Mutating a nanobody against an acylphosphatase

The target, acylphosphatase from Thermogymnomonas acidicola: MGMKSYRVRFFGRVQGVNFRRSTADMARRLGVRGWVMNMPDGSVEALLQGPEERVRELVDYCRTSIRLASVTRVQLEEVEAEEFMDFTVRL

The starting binder, a nanobody (VHH): QVQLQESGGGLVMTGGSLRLSCAVSGRTNSIATMAWFRQAPGKEREFVSGMELLLEKTYSADSVKDRFTISRDKTKNTVYLQMNSLKPEDTAVYYCAAARDMYLSGMGEALYYDYWGQGTQVTVSS

The predicted pose of the binder on its target:
Amino acid sequence: MGMKSYRVRFFGRVQGVNFRRSTADMARRLGVRGWVMNMPDGSVEALLQGPEERVRELVDYCRTSIRLASVTRVQLEEVEAEEFMDFTVRL
Amino acid sequence: QVQLQESGGGLVMTGGSLRLSCAVSGRTNSIATMAWFRQAPGKEREFVSGMELLLEKTYSADSVKDRFTISRDKTKNTVYLQMNSLKPEDTAVYYCAAARDMYLSGMGEALYYDYWGQGTQVTVSS
Repeated sequence: MGMKSYRVRFFGRVQGVNFRRSTADMARRLGVRGWVMNMPDGSVEALLQGPEERVRELVDYCRTSIRLASVTRVQLEEVEAEEFMDFTVRL
Repeated sequence: QVQLQESGGGLVMTGGSLRLSCAVSGRTNSIATMAWFRQAPGKEREFVSGMELLLEKTYSADSVKDRFTISRDKTKNTVYLQMNSLKPEDTAVYYCAAARDMYLSGMGEALYYDYWGQGTQVTVSS
């Protein structure tokens, strides 16, 4: 059908800039499920589950459109993951 | 491990066309960016064209952007470089490269690519 799961890591100025909340808000608007959390190395990691086109839109939004953030590098891997019913911010 | 294999090089007259292919195998689920580089004798390897696979965004060096097009066939795990209006200056070994990362800048930097093919020779004669 089109549902895919991606583990994504965003590097740059991505913590302390409302990145996780902005990601979660847009994920919910797009119908993308999963989670987002800060990582100890200063990056933000997310699991993004949804149709590939919706995941693409969310990744592009996070890279370019979160006003206080500055993303310099993104790592991305398609993974097998449990099914999620919502999108949550993890601390 | 990811392996890249180029094909489609050869000899062509000025003004002609070639299509290069890069077959990707191995652990392909973590490849975010694919690119073509080229290296002429005595010169440094230079960026030609690249693609962010998930976002389907493409970039090309100014010297080729009106003549070369990068594309992908997702079903075959293959990336292509369509080269039109070829010039003698395009003569080089062409390399396919792959990276695990998407960079907002630096796609043209060979340093950022983790995997490389063996290269395929393109020769453009007068």

The site on the target combined a helical face (E52, V55, R56, V59, D60, R63 and T64) with strand residues Y6 and T72 to E78 and the loop residue V71. The binder's CDR2 lay mainly against the helix, while CDR1 and CDR3 met the strand. Residues are numbered sequentially along each chain, not by an antibody scheme.

All structures and binding outcomes here are predictions, with no experimental measurements behind them. Each mutant was compared with its parent, the best design up to that point.

The first mutation was L54F, in CDR2. The leucine rested on target Y6, E52, R56 and L76, and its backbone hydrogen-bonded to R56. There was reason to expect that L54F made binding stronger, and the mutant became the parent. The ring kept those contacts and also reached target V55 and V59, probably filling the hydrophobic patch between helix and strand more completely. The gain came even though binder N29 lost its hydrogen bonds to target E77 and E78.

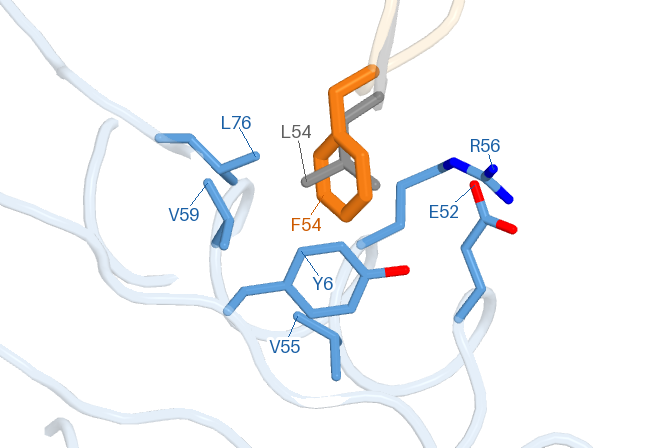
L54F among target Y6, E52, V55, R56, V59 and L76, with the old side chain gray, the new one orange and target residues blue. Dashes in these pictures mark polar contacts in a single prediction; the text follows the consensus of the predictions, so the two can differ.

L104I changed a CDR3 leucine that touched target R63, V71 and T72 and made a backbone hydrogen bond with T72. With L104I introduced, the predicted affinity held steady, and the parent was kept. Isoleucine made the same contacts, as might be expected of an equally large, equally hydrophobic isomer.

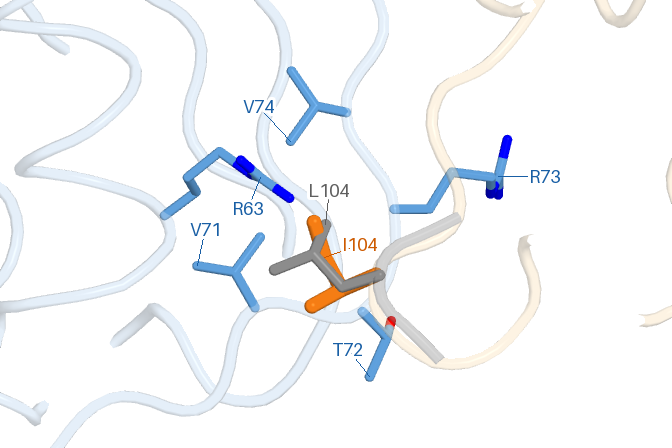
L104I beside target R63, V71 and T72.

M102F altered a CDR3 methionine that lay against target V74 and paired with it backbone to backbone. The mutant's computed affinity decreased sharply relative to the parent, and it was set aside. No reliable bound structure emerged. A rigid ring may not fit where flexible methionine did without disturbing the backbone pairing.

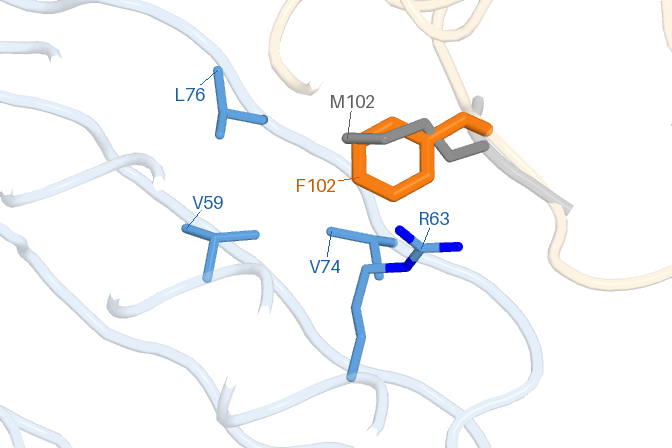
M102F near target V59, R63, V74 and L76.

E56D shortened a CDR2 glutamate that formed a salt bridge with target R56. The E56D complex was predicted to hold together less tightly than the parent's, so glutamate stayed. Aspartate preserved the bridge, but neighboring binder L55 lost contact with target V59 and D60. Reaching the arginine with a shorter side chain may have shifted the loop.

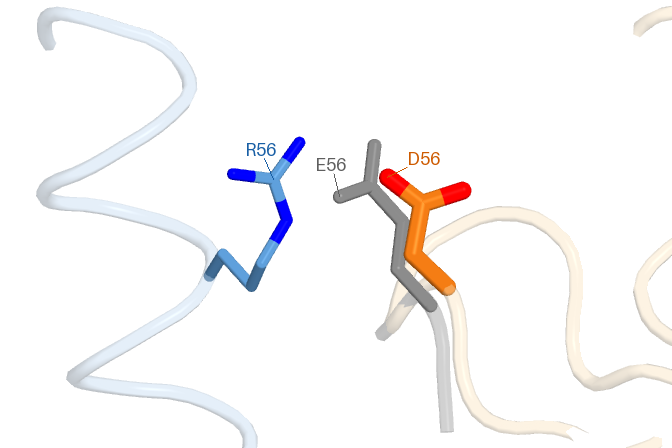
E56D next to target R56.

L55F replaced the CDR2 leucine that sat on target V59, D60 and R63. Modeling suggested that, upon L55F, the binder gained a great deal of affinity, and this mutant became the parent. Phenylalanine added contact with target R56, and its flat ring probably suited a surface formed by valine and the long stems of arginines. Elsewhere, binder N29 regained hydrogen bonds to target E77 and E78, while binder E56 lost its salt bridge.

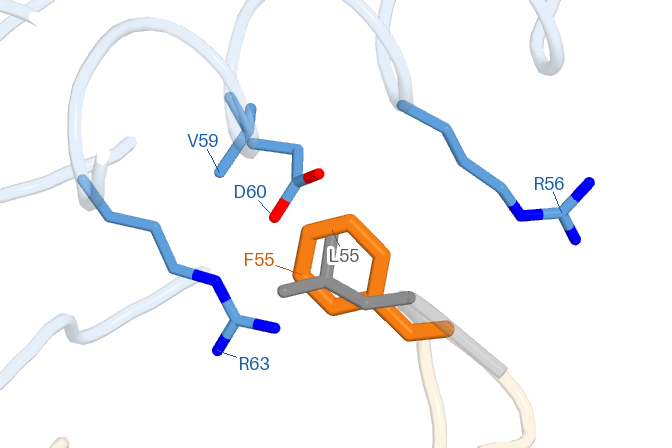
L55F against target R56, V59, D60 and R63.

S30G removed the side chain of a CDR1 serine that leaned on target E77. There was reason to expect stronger binding from S30G, and it was carried forward. Glycine only grazed target L76 and E77. Binder E56 recovered its bridge to target R56, but binder R27 lost one to target E77, against which binder N29 also stopped packing. These exchanges do not clearly explain the gain; glycine's backbone freedom may have let the loop settle more comfortably.

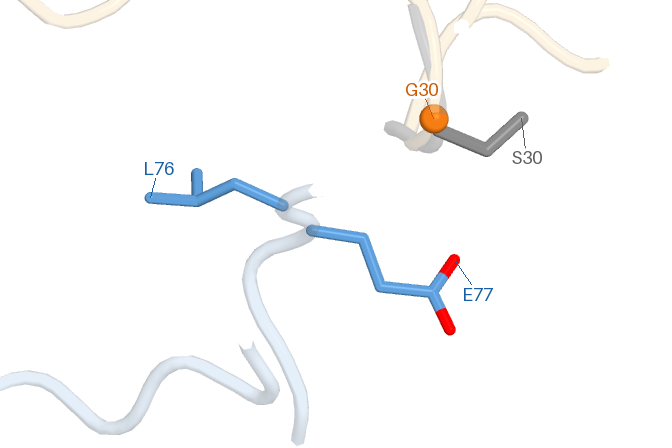
S30G near target L76 and E77.

L104I was then made in this newer parent, where the leucine still touched target R63, V71 and T72. With L104I introduced here, the predicted affinity fell steeply, and leucine stayed. Isoleucine kept V71, T72 and the backbone hydrogen bond but lost R63, and the bridge from binder E56 disappeared. Those losses may not account for so large a drop. The broader lesson was that a mutation neutral in one background could be costly in another.

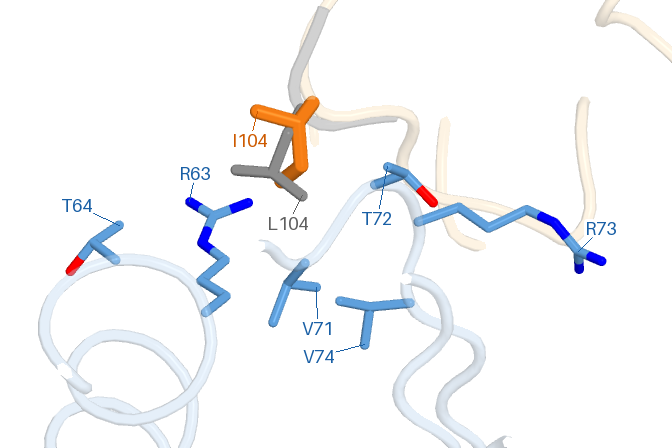
L104I in the newer parent, beside target R63, V71 and T72.

F54Y added a hydroxyl to the binder ring that nestled among target Y6, V55, R56, V59 and L76. Computed affinity decreased greatly relative to the parent, which was retained. The mutant had no dependable docked position. The hydroxyl plausibly met a largely nonpolar pocket with too little room and no suitable hydrogen-bond partner.

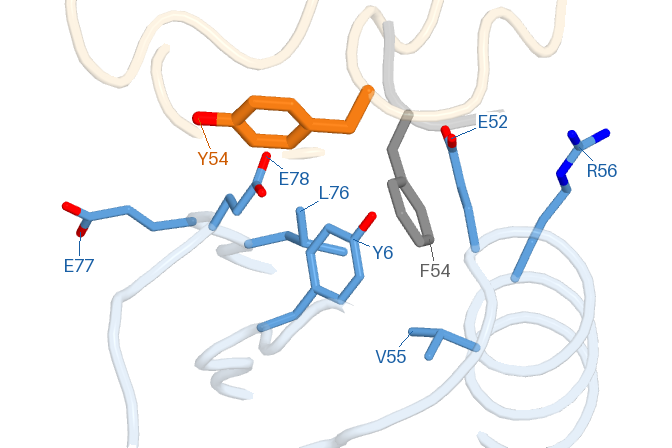
F54Y near target Y6, E52, V55, R56 and L76.

E52Q neutralized the binder's own E52, a CDR2 residue salt-bridged to target R63. The E52Q complex was predicted to be far less tight than the parent's, and the mutation was dropped. Glutamine hardly reached R63, and binder E56 lost its bridge too. Since glutamine has nearly the shape of glutamate, the missing charge was the likely cause.

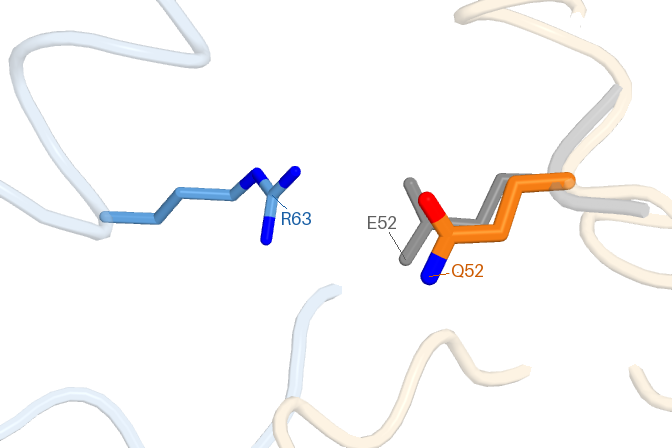
Binder E52Q beside target R63.

F54L restored the starting leucine in place of the binder ring that contacted target Y6, V55, R56, V59 and L76. Modeling suggested that the binder lost much of its affinity, so phenylalanine stayed. No convincing complex was found, although leucine had docked in the starting design. The interface may by then have come to depend on the ring filling this pocket.

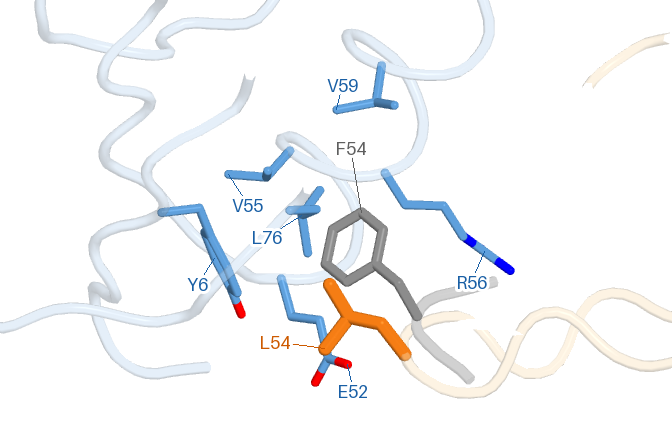
F54L among target Y6, E52, V55, R56, V59 and L76.

E52K reversed the charge of the binder glutamate paired with target R63. There was reason to expect that E52K made binding much weaker, and it was not kept. The model could not place this mutant with confidence. Lysine presumably replaced an attraction to the arginine with a repulsion.

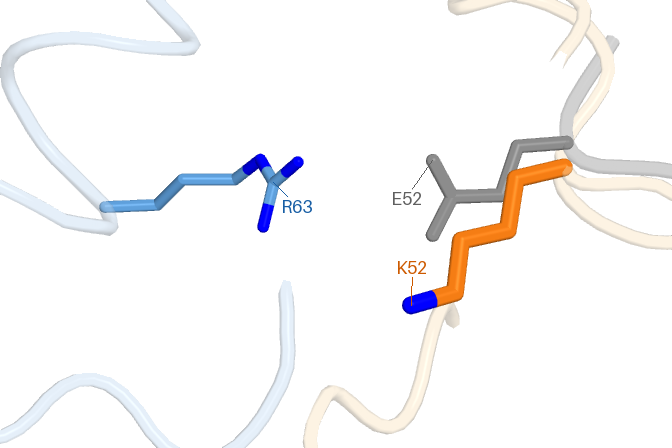
Binder E52K beside target R63.

F55W enlarged the binder ring lying across target R56, V59, D60 and R63. With F55W introduced, the predicted affinity fell a long way, and the parent stood. No trustworthy binding arrangement resulted. Tryptophan's double ring was probably too bulky for the space against the helix.

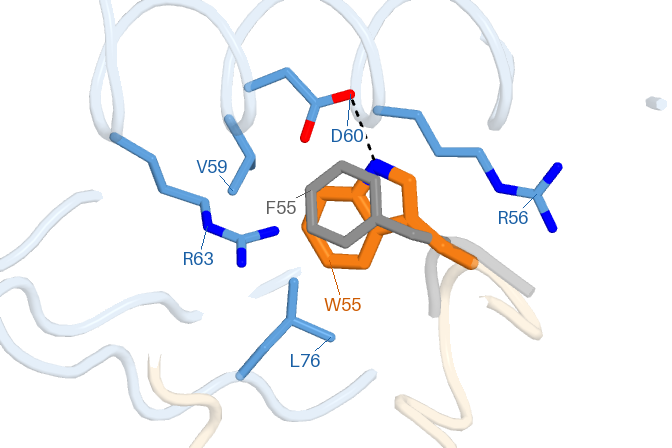
F55W near target R56, V59, D60, R63 and L76.

A32N changed a CDR1 alanine that had no consistent contact with the target. Computed affinity increased relative to the parent, and the mutant took its place. Asparagine lay against target L76 and hydrogen-bonded to its backbone, probably using a polar group on the strand that alanine could not engage. The gain came despite the loss of salt bridges from binder E56 to target R56 and from binder framework residue K74 to target E52.

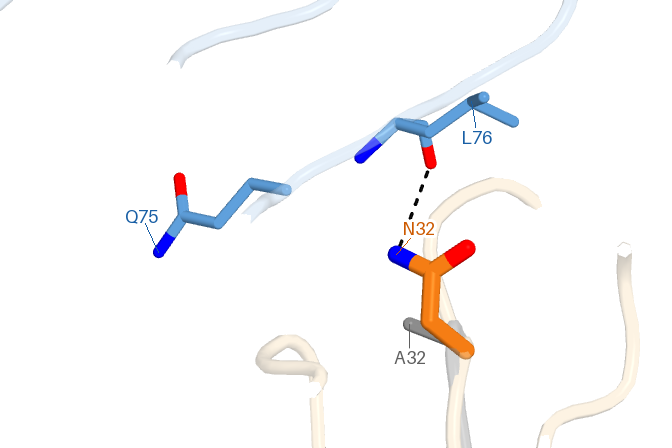
A32N beside target Q75 and L76.

L104V shortened the CDR3 leucine touching target R63, V71 and T72. The L104V complex was predicted to be about as tight as the parent's, and leucine was kept. Valine held on to V71, T72 and the backbone hydrogen bond while giving up R63. Loss of the R63 contact was therefore unlikely to be the whole explanation for the earlier drop with isoleucine.

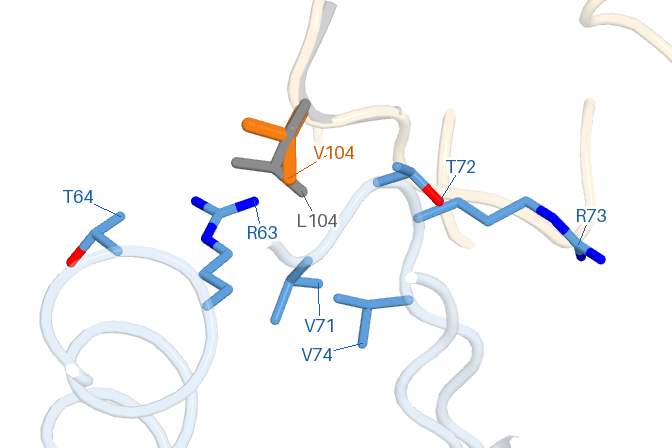
L104V near target R63, V71 and T72.

F55M put a flexible chain in place of the binder ring on target R56, V59, D60 and R63. Modeling suggested that the binder retained its affinity, and the parent was unchanged. Methionine covered the same residues, implying that reach and hydrophobicity mattered more than aromaticity. Nearby, binder F54 traded target V59 for target E52, and binder E56 lay against target R56, close to the like charge of target E52.

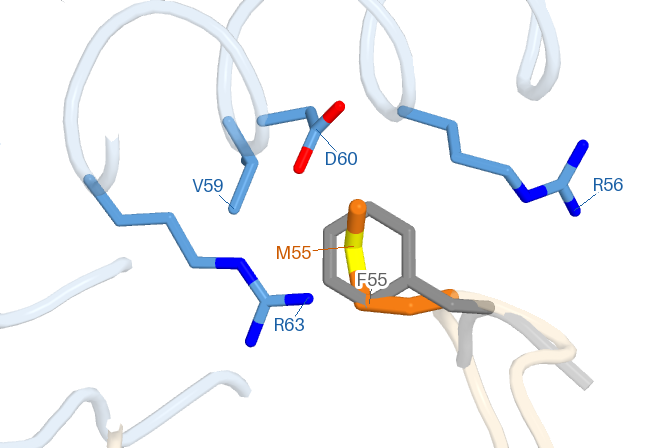
F55M against target R56, V59, D60 and R63.

E52V placed a small hydrophobic residue where the binder's glutamate bridged to target R63. There was reason to expect far weaker binding from E52V, and glutamate stayed. Valine made no lasting target contact. Binder F54 lost target V59 and binder L104 lost target V71, though binder M102 picked up target L76. Like glutamine and lysine, valine lacked the negative charge that this position seemed to need.

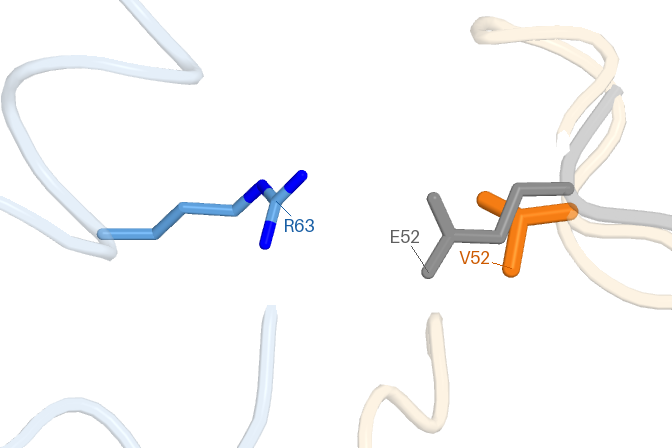
Binder E52V beside target R63.

F54I substituted a branched aliphatic side chain for the binder ring among target Y6, V55, R56, V59 and L76. With F54I introduced, the predicted affinity fell heavily, and the mutant was discarded. Isoleucine kept the backbone hydrogen bond to R56 but packed only against L76. Hydrophobicity alone appeared insufficient without the size and shape to span the pocket.

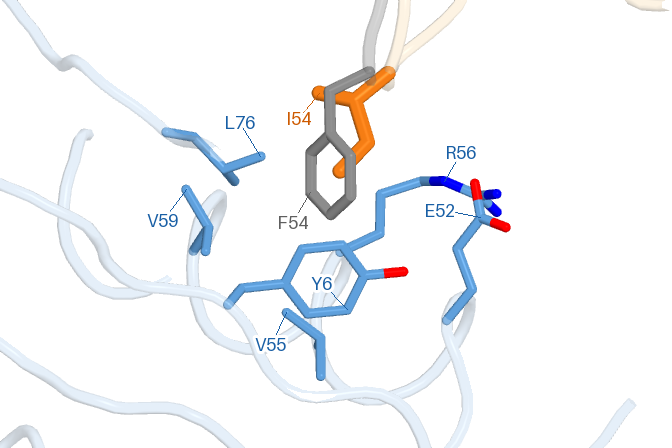
F54I among target Y6, E52, V55, R56, V59 and L76.

F55V shrank the binder side chain covering target R56, V59, D60 and R63. Computed affinity decreased relative to the parent, so phenylalanine remained. Valine kept V59, D60 and R63 but no longer reached R56, and was probably too short to cover the helix fully. Binder E56 regained its bridge to R56 and binder F54 touched target E52, without making up the difference.

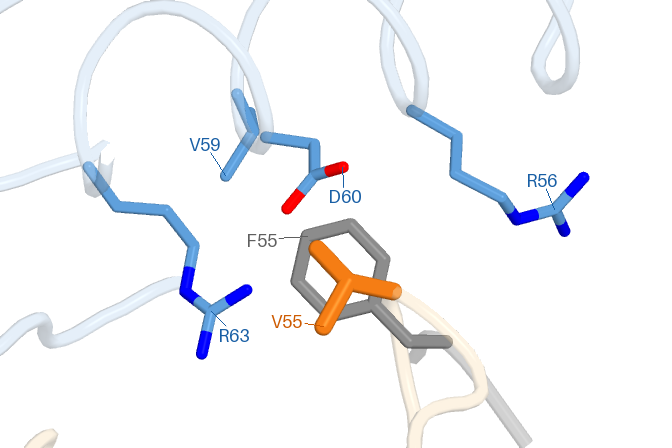
F55V near target R56, V59, D60 and R63.

The best design overall carried S30G, A32N, L54F and L55F. It had a confidently modeled interface and was predicted to bind far better than the starting nanobody.

Its sequence: QVQLQESGGGLVMTGGSLRLSCAVSGRTNGINTMAWFRQAPGKEREFVSGMELFFEKTYSADSVKDRFTISRDKTKNTVYLQMNSLKPEDTAVYYCAAARDMYLSGMGEALYYDYWGQGTQVTVSS

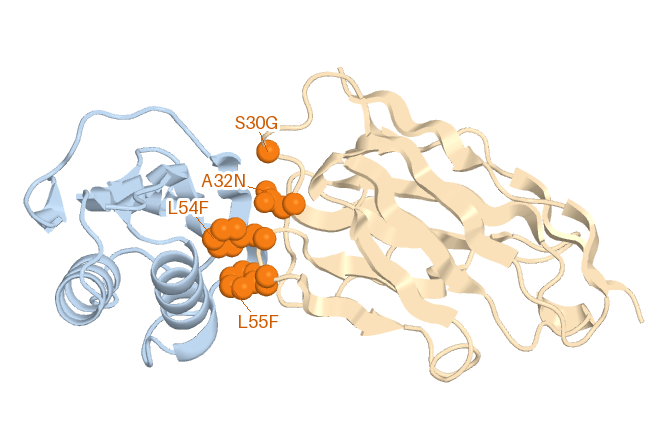
The final complex, with the target pale blue, the binder pale orange and the side chains that differ from the start as orange spheres.

Against this target, the predictions favored a CDR2 that combined close hydrophobic packing with a well-placed negative charge. Binder position 54 did best with phenylalanine, spanning target Y6, V55, R56, V59 and L76. Position 55 favored phenylalanine or methionine across the helix from R56 to R63. Binder position 52 needed its glutamate opposite target R63, whereas the salt bridge from binder E56 came and went without tracking the outcomes.

Along the target strand, the favored design hydrogen-bonded to the backbone, with binder N29 meeting E78, N32 meeting L76, M102 meeting V74 and L104 meeting T72. Glycine was preferred to serine at binder position 30, and leucine was the safest choice at 104. Binder D101 and Y103 contacted target R73 but were never varied.

The predictions argued against a neutral or positive residue at binder position 52, tyrosine or smaller aliphatic residues at 54, tryptophan or valine at 55, aspartate at 56 and phenylalanine at 102.